The target was a Rap1a immunity protein domain-containing protein from Polynucleobacter.

Target sequence: MITKSPLLLLLPLLIGTFASFNAWADLSIADYENKSKTQSTNTYLLGLSSGLNTANKALVNNKQVPLYCFPPYLKLSISDYREIIATGINEIADNPIKPNVDDILLKKLRKLYPCGYN

Starting antibody Fv, with VH and VL each numbered sequentially: VH: EVQLVQSGAEVKKPGASVKVSCKASGYTFTDYYIHWVRQAPGQGLEWIGYIIPESGYTTYRRKFQGRVTMTADTSTSTVYMELSSLRSEDTAVYYCARDRRPVEPSYGAAYWGQGTLVTVSS VL: DVQVTQSPSSLSASVGDRVTITCRSSQSLLYLNGRQLLSWYLHKPGKAPQLLIYEASKRASGVPDRFSGSGSGTDFTLTISSLQPEDFATYYCQQSVYPPHTFGQGTKVEIK

Structure prediction before any mutation:
């Protein structure tokens, strides 16, 4: 009897595809606020700020307008980055769709420290 | 002791440029940045931008971007603001004002130049 | 741009009156380290603006103690406890957190 189709063996491959498409936020507001803030989020902010500053330097080296422009000698501490993020989180408190912390930080840096170049 | 002394009044035609000077004395010129602010007749105060004389770093209000240039000469302790492609609506009193460096928080501008009247008329 | 809006646009008052002017910002003016970057200026025709208050509540050097500032976040107040003849002028608030460093539209204080 060949009426029991082998088609059931092909369907499991299709079911598995939805589990692999989870678009996990890198660091949500909730995770940022609830995690161990002294160690794990400090390491995250060090990496994020270093990465953003490196990308800015690459834009300048390629004669492009950077994403944000610190005034000369401005150096932000991790505490400063946390204050900037906290202010940005507060500004979107009524927004039903919450961006990730990296998007919030970049948007605030561009607003606080706009580039004066053409 | 701190003084900001501006250049004298100017009358210009539309399309011309004007360059206003602001000479600083009584402090370390390179330690502070200079704002430019104007007031047109019957209007409020309008911020134009600032320059950090130590580095030459500038930030301009977007409406002036492309028409304003601020420069500093540390050898004479003087900042300049040049506004090009003048229009009648650029008629205003232009002020320079000293504020603190961006690294230290702004305390507001406690020291102002006397103002320079720029009149744009045909 | 951050908008700062003053109220009222003008007022009439007598010498000795208590005067209150408000400034409302479209965004919080809290900067780093708890600082509120809102300043108040007095301006008379033909004269340079005069700084009265910086960082929301700090009186500039030489400013009489009848001038006081208060507020935080988006709402700020300038108070003149007992108006003097020399206080008839236009008053401006200014934010300095976000370039452009915008001024309020001004409040004209006139003698009755």

All structures and binding effects described here were computed, and none was measured.

## Design 1: VL N33R

The VL N33R variant's predicted engagement with the target intensified. In CDR-L1, Asn33 had formed only a backbone hydrogen bond to target Glu83. Arginine kept that bond and added a salt bridge to target Asp80, suggesting that a long, positively charged side chain suited this acidic stretch of helix. The variant became the parent sequence.

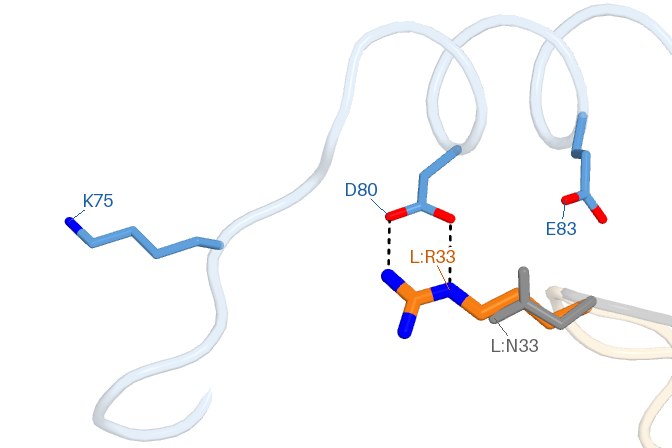
VL N33R is shown with target Lys75, Asp80 and Glu83, with the old side chain in gray, the new one in orange and target residues in blue. Only one of the repeated predictions is pictured each time, with dashes for its possible hydrogen bonds; some don't hold up in repeat predictions, and the text doesn't count them.

## Design 2: VL Y98Q

Variant VL Y98Q behaved as a compromised binder in the predictions and was set aside. Tyr98 of CDR-L3 had hydrogen-bonded to target Lys108 and rested against Lys111 and Leu112, whereas glutamine only grazed the two lysines. The contact of VH Ile52 with target Pro72 also disappeared, as did the hydrogen bond from VL Gln27 to target Lys111. Glutamine probably lacked the reach and surface to replace tyrosine.

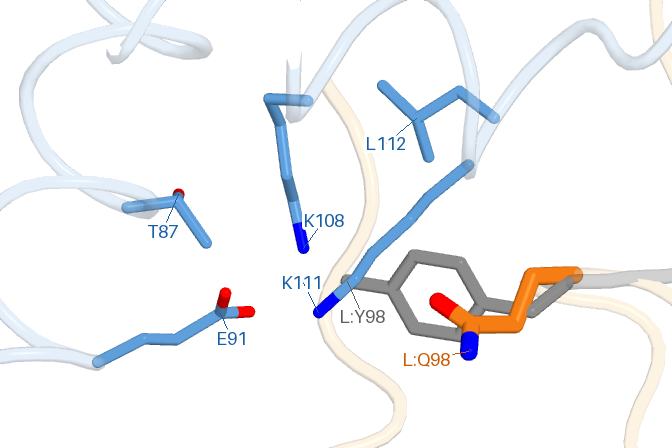
VL Y98Q is shown with target Glu91, Lys108, Lys111 and Leu112.

## Design 3: VL R33Y

The VL R33Y variant was expected to show far weaker binding than the parent sequence. Arg33 had engaged target Asp80 and Glu83, but with tyrosine the Fv could not be placed reliably on the target. Loss of the salt bridge seemed an incomplete explanation, since the original asparagine had also lacked it, so the bulky ring may have fitted poorly. Arginine was retained.

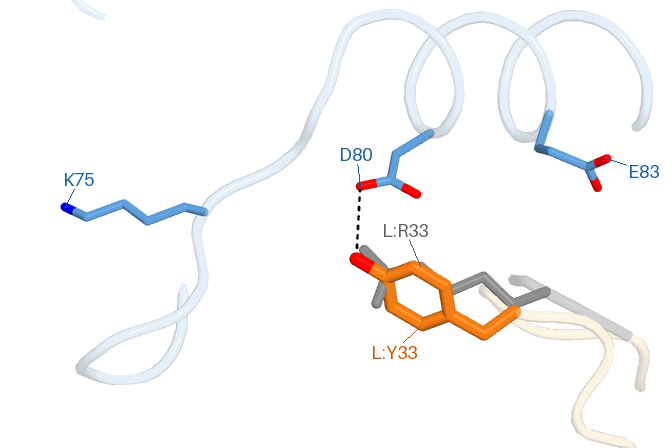
VL R33Y is shown with target Lys75, Asp80 and Glu83.

## Design 4: VL L32R

Following VL L32R, the Fv was predicted to bind much less tightly, and the substitution was dropped. Leu32 of CDR-L1 had lain against target Asp80, Glu83 and Ile84, while the variant gave no dependable binding arrangement. Despite the acidic neighbours, this position seemed to call for compact, nonpolar packing.

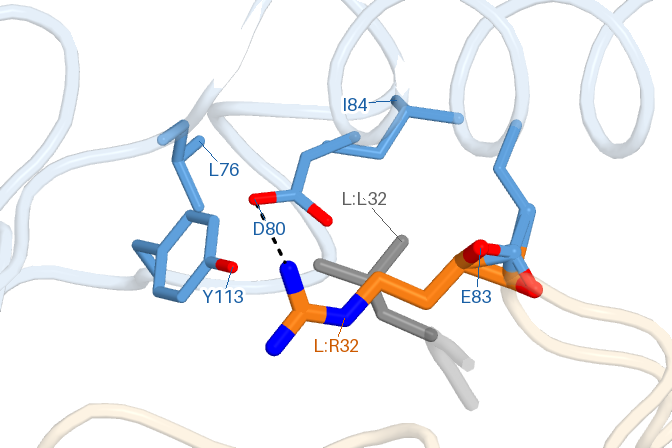
VL L32R is shown with target Leu76, Asp80, Glu83, Ile84 and Tyr113.

## Design 5: VL P99I

The VL P99I variant's modelled engagement with the target faded, so proline stayed. Both residues at this CDR-L3 position packed against target Pro114. Elsewhere, VH Glu54 moved its packing from target Pro72 to Tyr73, VH Gln65 met target Tyr117, and VH Tyr33 left target Pro71. These exchanges did not clearly explain the decline, although proline's rigid ring may have helped to shape the loop.

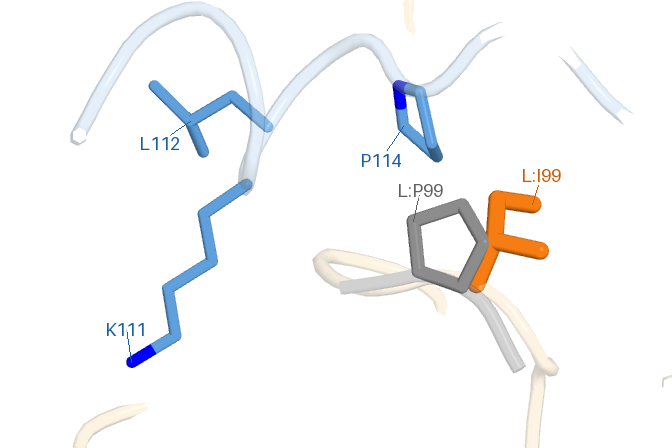
VL P99I is shown with target Lys111, Leu112 and Pro114.

## Design 6: VH Y57L

Variant VH Y57L was modelled as a binder roughly equivalent to the parent sequence and was not adopted. Tyr57 of CDR-H2 had leaned on target Cys69, whereas leucine made no consistent contact. That packing apparently contributed little in this background.

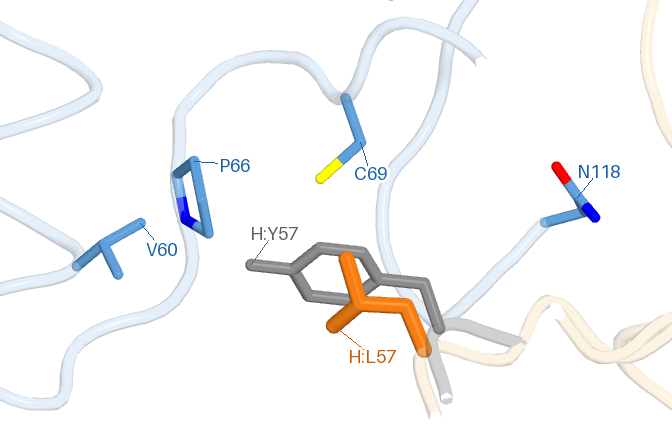
VH Y57L is shown with target Val60, Pro66, Cys69 and Asn118.

## Design 7: VL Y98F

Much weaker binding than that of the parent sequence was expected for VL Y98F, and tyrosine was kept. Phenylalanine preserved the packing against target Lys111 and Leu112 but, lacking the hydroxyl, lost the hydrogen bond to Lys108. VH Gln65 gained contact with target Tyr117, and VH Glu54 lost contact with target Pro72. The hydroxyl therefore appeared important among these charged neighbours. The contacts did not explain why glutamine, which lost the packing too, had cost less.

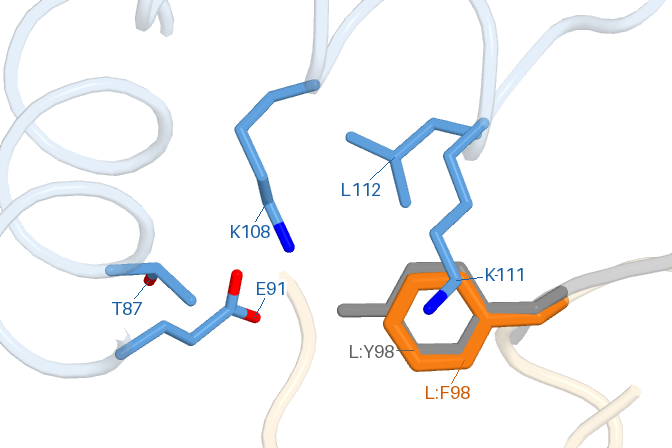
VL Y98F is shown with target Glu91, Lys108, Lys111 and Leu112.

## Design 8: VH V103K

Following VH V103K, the Fv was predicted to bind more tightly, and it became the parent sequence. Valine and lysine at this CDR-H3 position both lay against target Tyr73, but the Fv shifted on the target. VH Glu54 gained a hydrogen bond to target Tyr73, while VH Tyr33, Glu54 and Tyr57 lost their packing against target Pro71, Pro72 and Cys69, respectively. Lysine can present both a hydrocarbon chain and a positive charge to an aromatic ring, although the benefit may equally have come from the repositioning.

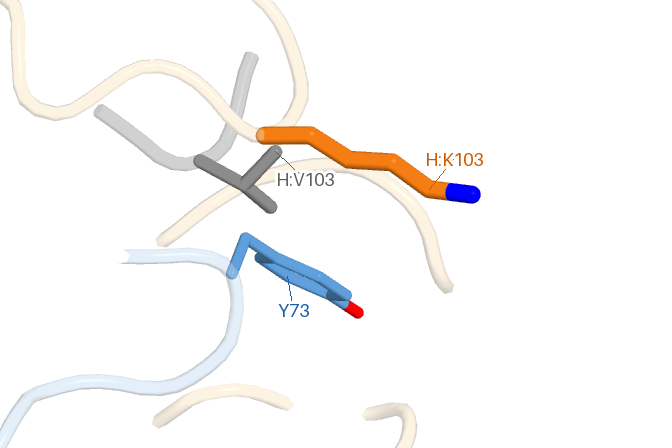
VH V103K is shown with target Tyr73, with the previous binder superimposed on the new pose.

## Design 9: VL L32K

The VL L32K variant's computed engagement with the target fell sharply, and leucine remained. Where Leu32 had packed against target Asp80, Glu83 and Ile84, lysine left the bound orientation uncertain. Together with the arginine result, this suggested that nearby acidic residues were not enough to make a long cationic side chain acceptable here.

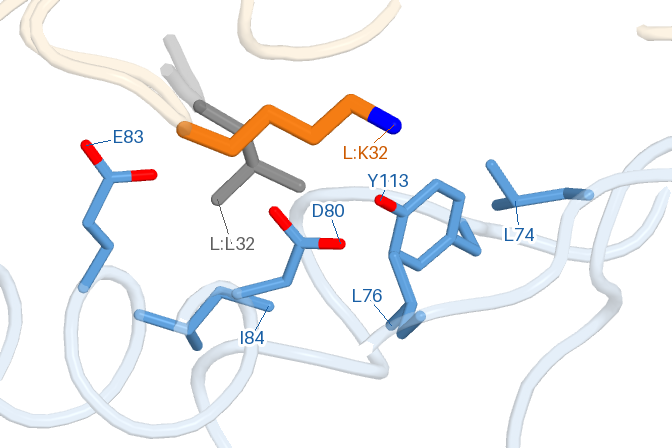
VL L32K is shown with target Leu74, Leu76, Asp80, Glu83, Ile84 and Tyr113.

## Design 10: VL P99A

Variant VL P99A behaved as a poorer binder in the model and was discarded. Proline had packed against target Pro114, which the smaller alanine scarcely reached. New packing between VH Tyr33 and target Pro71 did not compensate, nor did a backbone hydrogen bond between VH Thr58 and target Gly116. Since both a larger and a smaller residue fared worse, proline's particular shape or backbone restraint probably mattered.

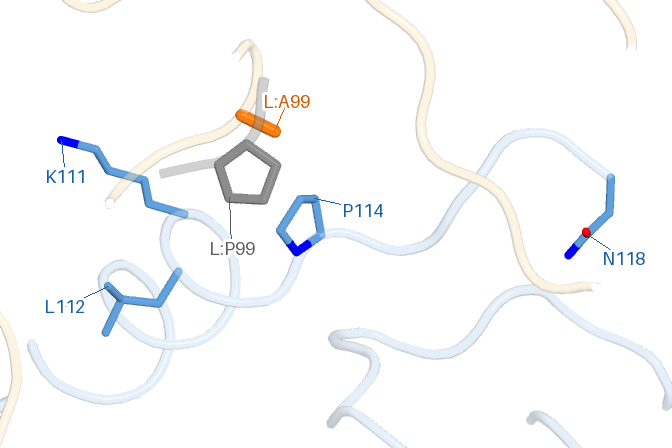
VL P99A is shown with target Lys111, Leu112, Pro114 and Asn118.

## Design 11: VL Y31K

The VL Y31K variant was expected to bind far more weakly than the parent sequence and was not carried forward. Tyr31 of CDR-L1 had contacted target Leu112 and hydrogen-bonded to target Tyr113. No reliable complex emerged with lysine, whose flexible, charged chain presumably could not replace a flat ring bearing a precisely placed polar group.

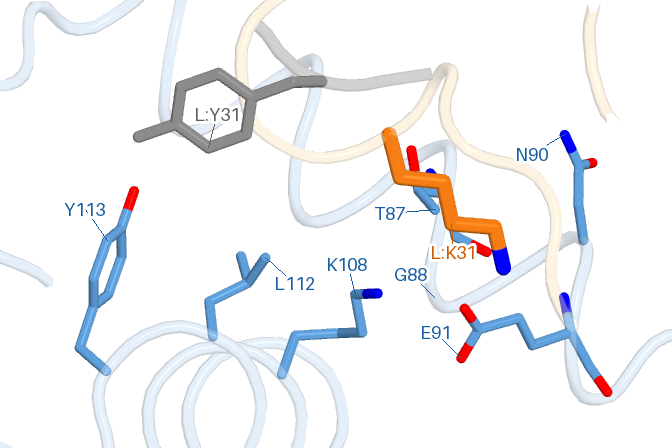
VL Y31K is shown with target Glu91, Lys108, Leu112 and Tyr113, with the variant superimposed on the earlier design's pose.

## Design 12: VH I52F

Following VH I52F, tighter binding was predicted, and the substitution entered the parent sequence. Like isoleucine, phenylalanine at this CDR-H2 position contacted target Pro72 and Tyr73, but its aromatic face may have matched those two rings better. Neighbouring VH Glu54 and Tyr57 gained packing against target Tyr73 and Phe70, respectively, and the backbone of VL Pro99 formed a hydrogen bond to target Asn118. Some of the benefit may thus have been indirect.

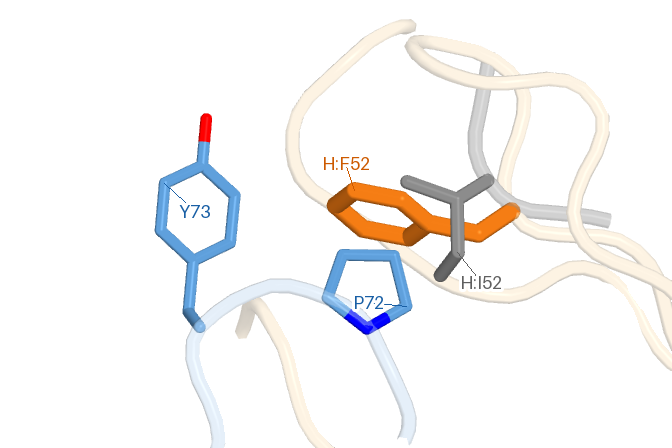
VH I52F is shown with target Pro72 and Tyr73.

## Design 13: VH T58K

The VH T58K variant's predicted engagement with the target remained about steady, and threonine was kept. Either residue at this CDR-H2 position only brushed target Gly116, suggesting that the side chain was peripheral to the interface. Added packing between VH Tyr57 and target Cys69 brought no evident advantage.

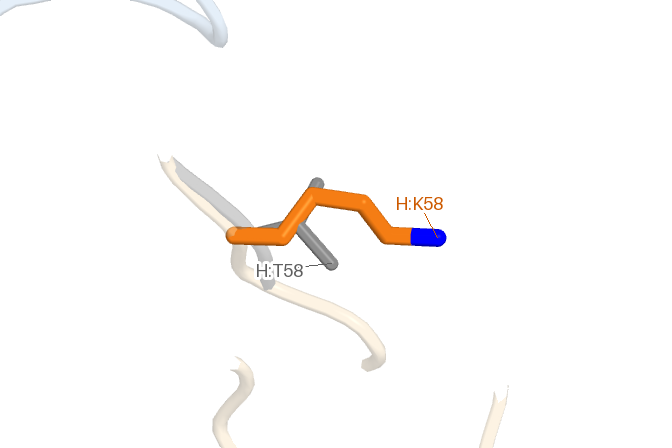
VH T58K is shown with no target residue near enough to be drawn.

## Design 14: VL P100L

Variant VL P100L was modelled as a severely compromised binder and was rejected. Pro100 of CDR-L3 had rested against target Asn118, whereas leucine held no stable contact. VH Tyr57 also lost its hydrogen bond to the target Cys69 backbone and its packing against Phe70, and VH Tyr60 lost its backbone hydrogen bond with target Gly116. This proline may have supported a loop shape that seated both chains on the target.

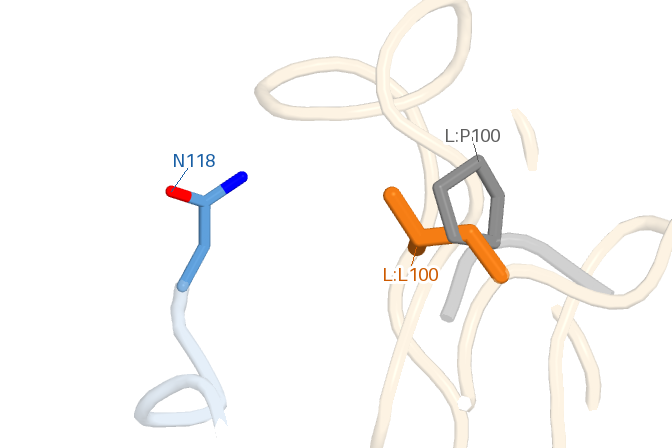
VL P100L is shown with target Asn118.

## Design 15: VH S55F

The VH S55F variant was expected to show binding on par with the parent sequence, which stayed unchanged. Ser55 of CDR-H2 had hardly reached target Pro72. Phenylalanine packed against both target Pro72 and Tyr73, but VH Tyr57 lost its contact with target Phe70, and the two effects may have cancelled.

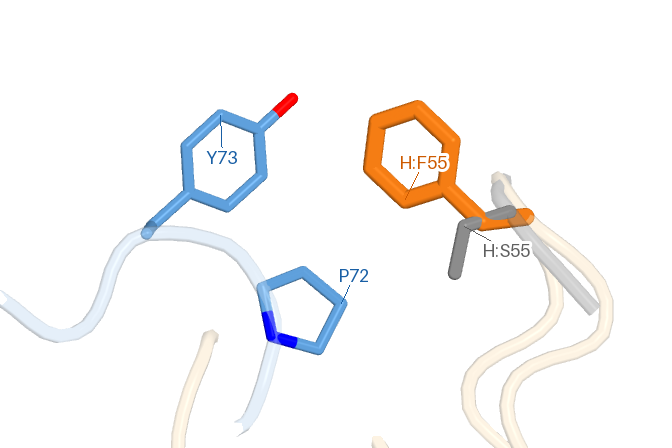
VH S55F is shown with target Pro72 and Tyr73.

## Final design and target preferences

The best design overall was design 12, which carried VL N33R + VH V103K + VH I52F. It was predicted to bind far better than the starting Fv, and its interface was modelled with confidence.

Final sequence: VH: EVQLVQSGAEVKKPGASVKVSCKASGYTFTDYYIHWVRQAPGQGLEWIGYIFPESGYTTYRRKFQGRVTMTADTSTSTVYMELSSLRSEDTAVYYCARDRRPKEPSYGAAYWGQGTLVTVSS VL: DVQVTQSPSSLSASVGDRVTITCRSSQSLLYLRGRQLLSWYLHKPGKAPQLLIYEASKRASGVPDRFSGSGSGTDFTLTISSLQPEDFATYYCQQSVYPPHTFGQGTKVEIK

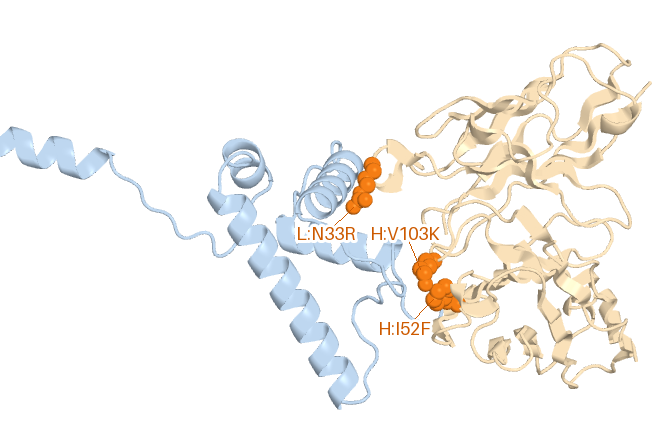
The whole final complex is shown with the target in pale blue, the binder in pale orange and side chains that differ from the start as orange spheres.

The positions most sensitive to substitution lay in VL. In CDR-L1, the predictions favored tyrosine at 31 against target Leu112 and Tyr113, nonpolar leucine at 32 against target Asp80, Glu83 and Ile84, and arginine at 33 to pair with target Asp80. In CDR-L3, they favored tyrosine at 98, which in the final model hydrogen-bonded to target Glu91 and Lys108 while packing against Lys111 and Leu112. Prolines were preferred at VL 99 and 100, facing target Pro114 and Asn118.

In VH, the predictions favored aromatic phenylalanine at 52 against target Pro72 and Tyr73, and lysine at 103 beside the same tyrosine. VH framework residues 60, 62, 65, 66 and 68 met target Gly116 to Asn118, largely through backbone hydrogen bonds, but were not varied. The substitutions tried at VH 55, 57 and 58 made little difference.

The predictions argued against lysine at VL 31, long cationic residues at VL 32, tyrosine at VL 33, loss of the phenolic hydroxyl at VL 98 and replacement of either CDR-L3 proline. Along the target's acidic helix, they favored positive charge where it could form a salt bridge without displacing a side chain that already packed well.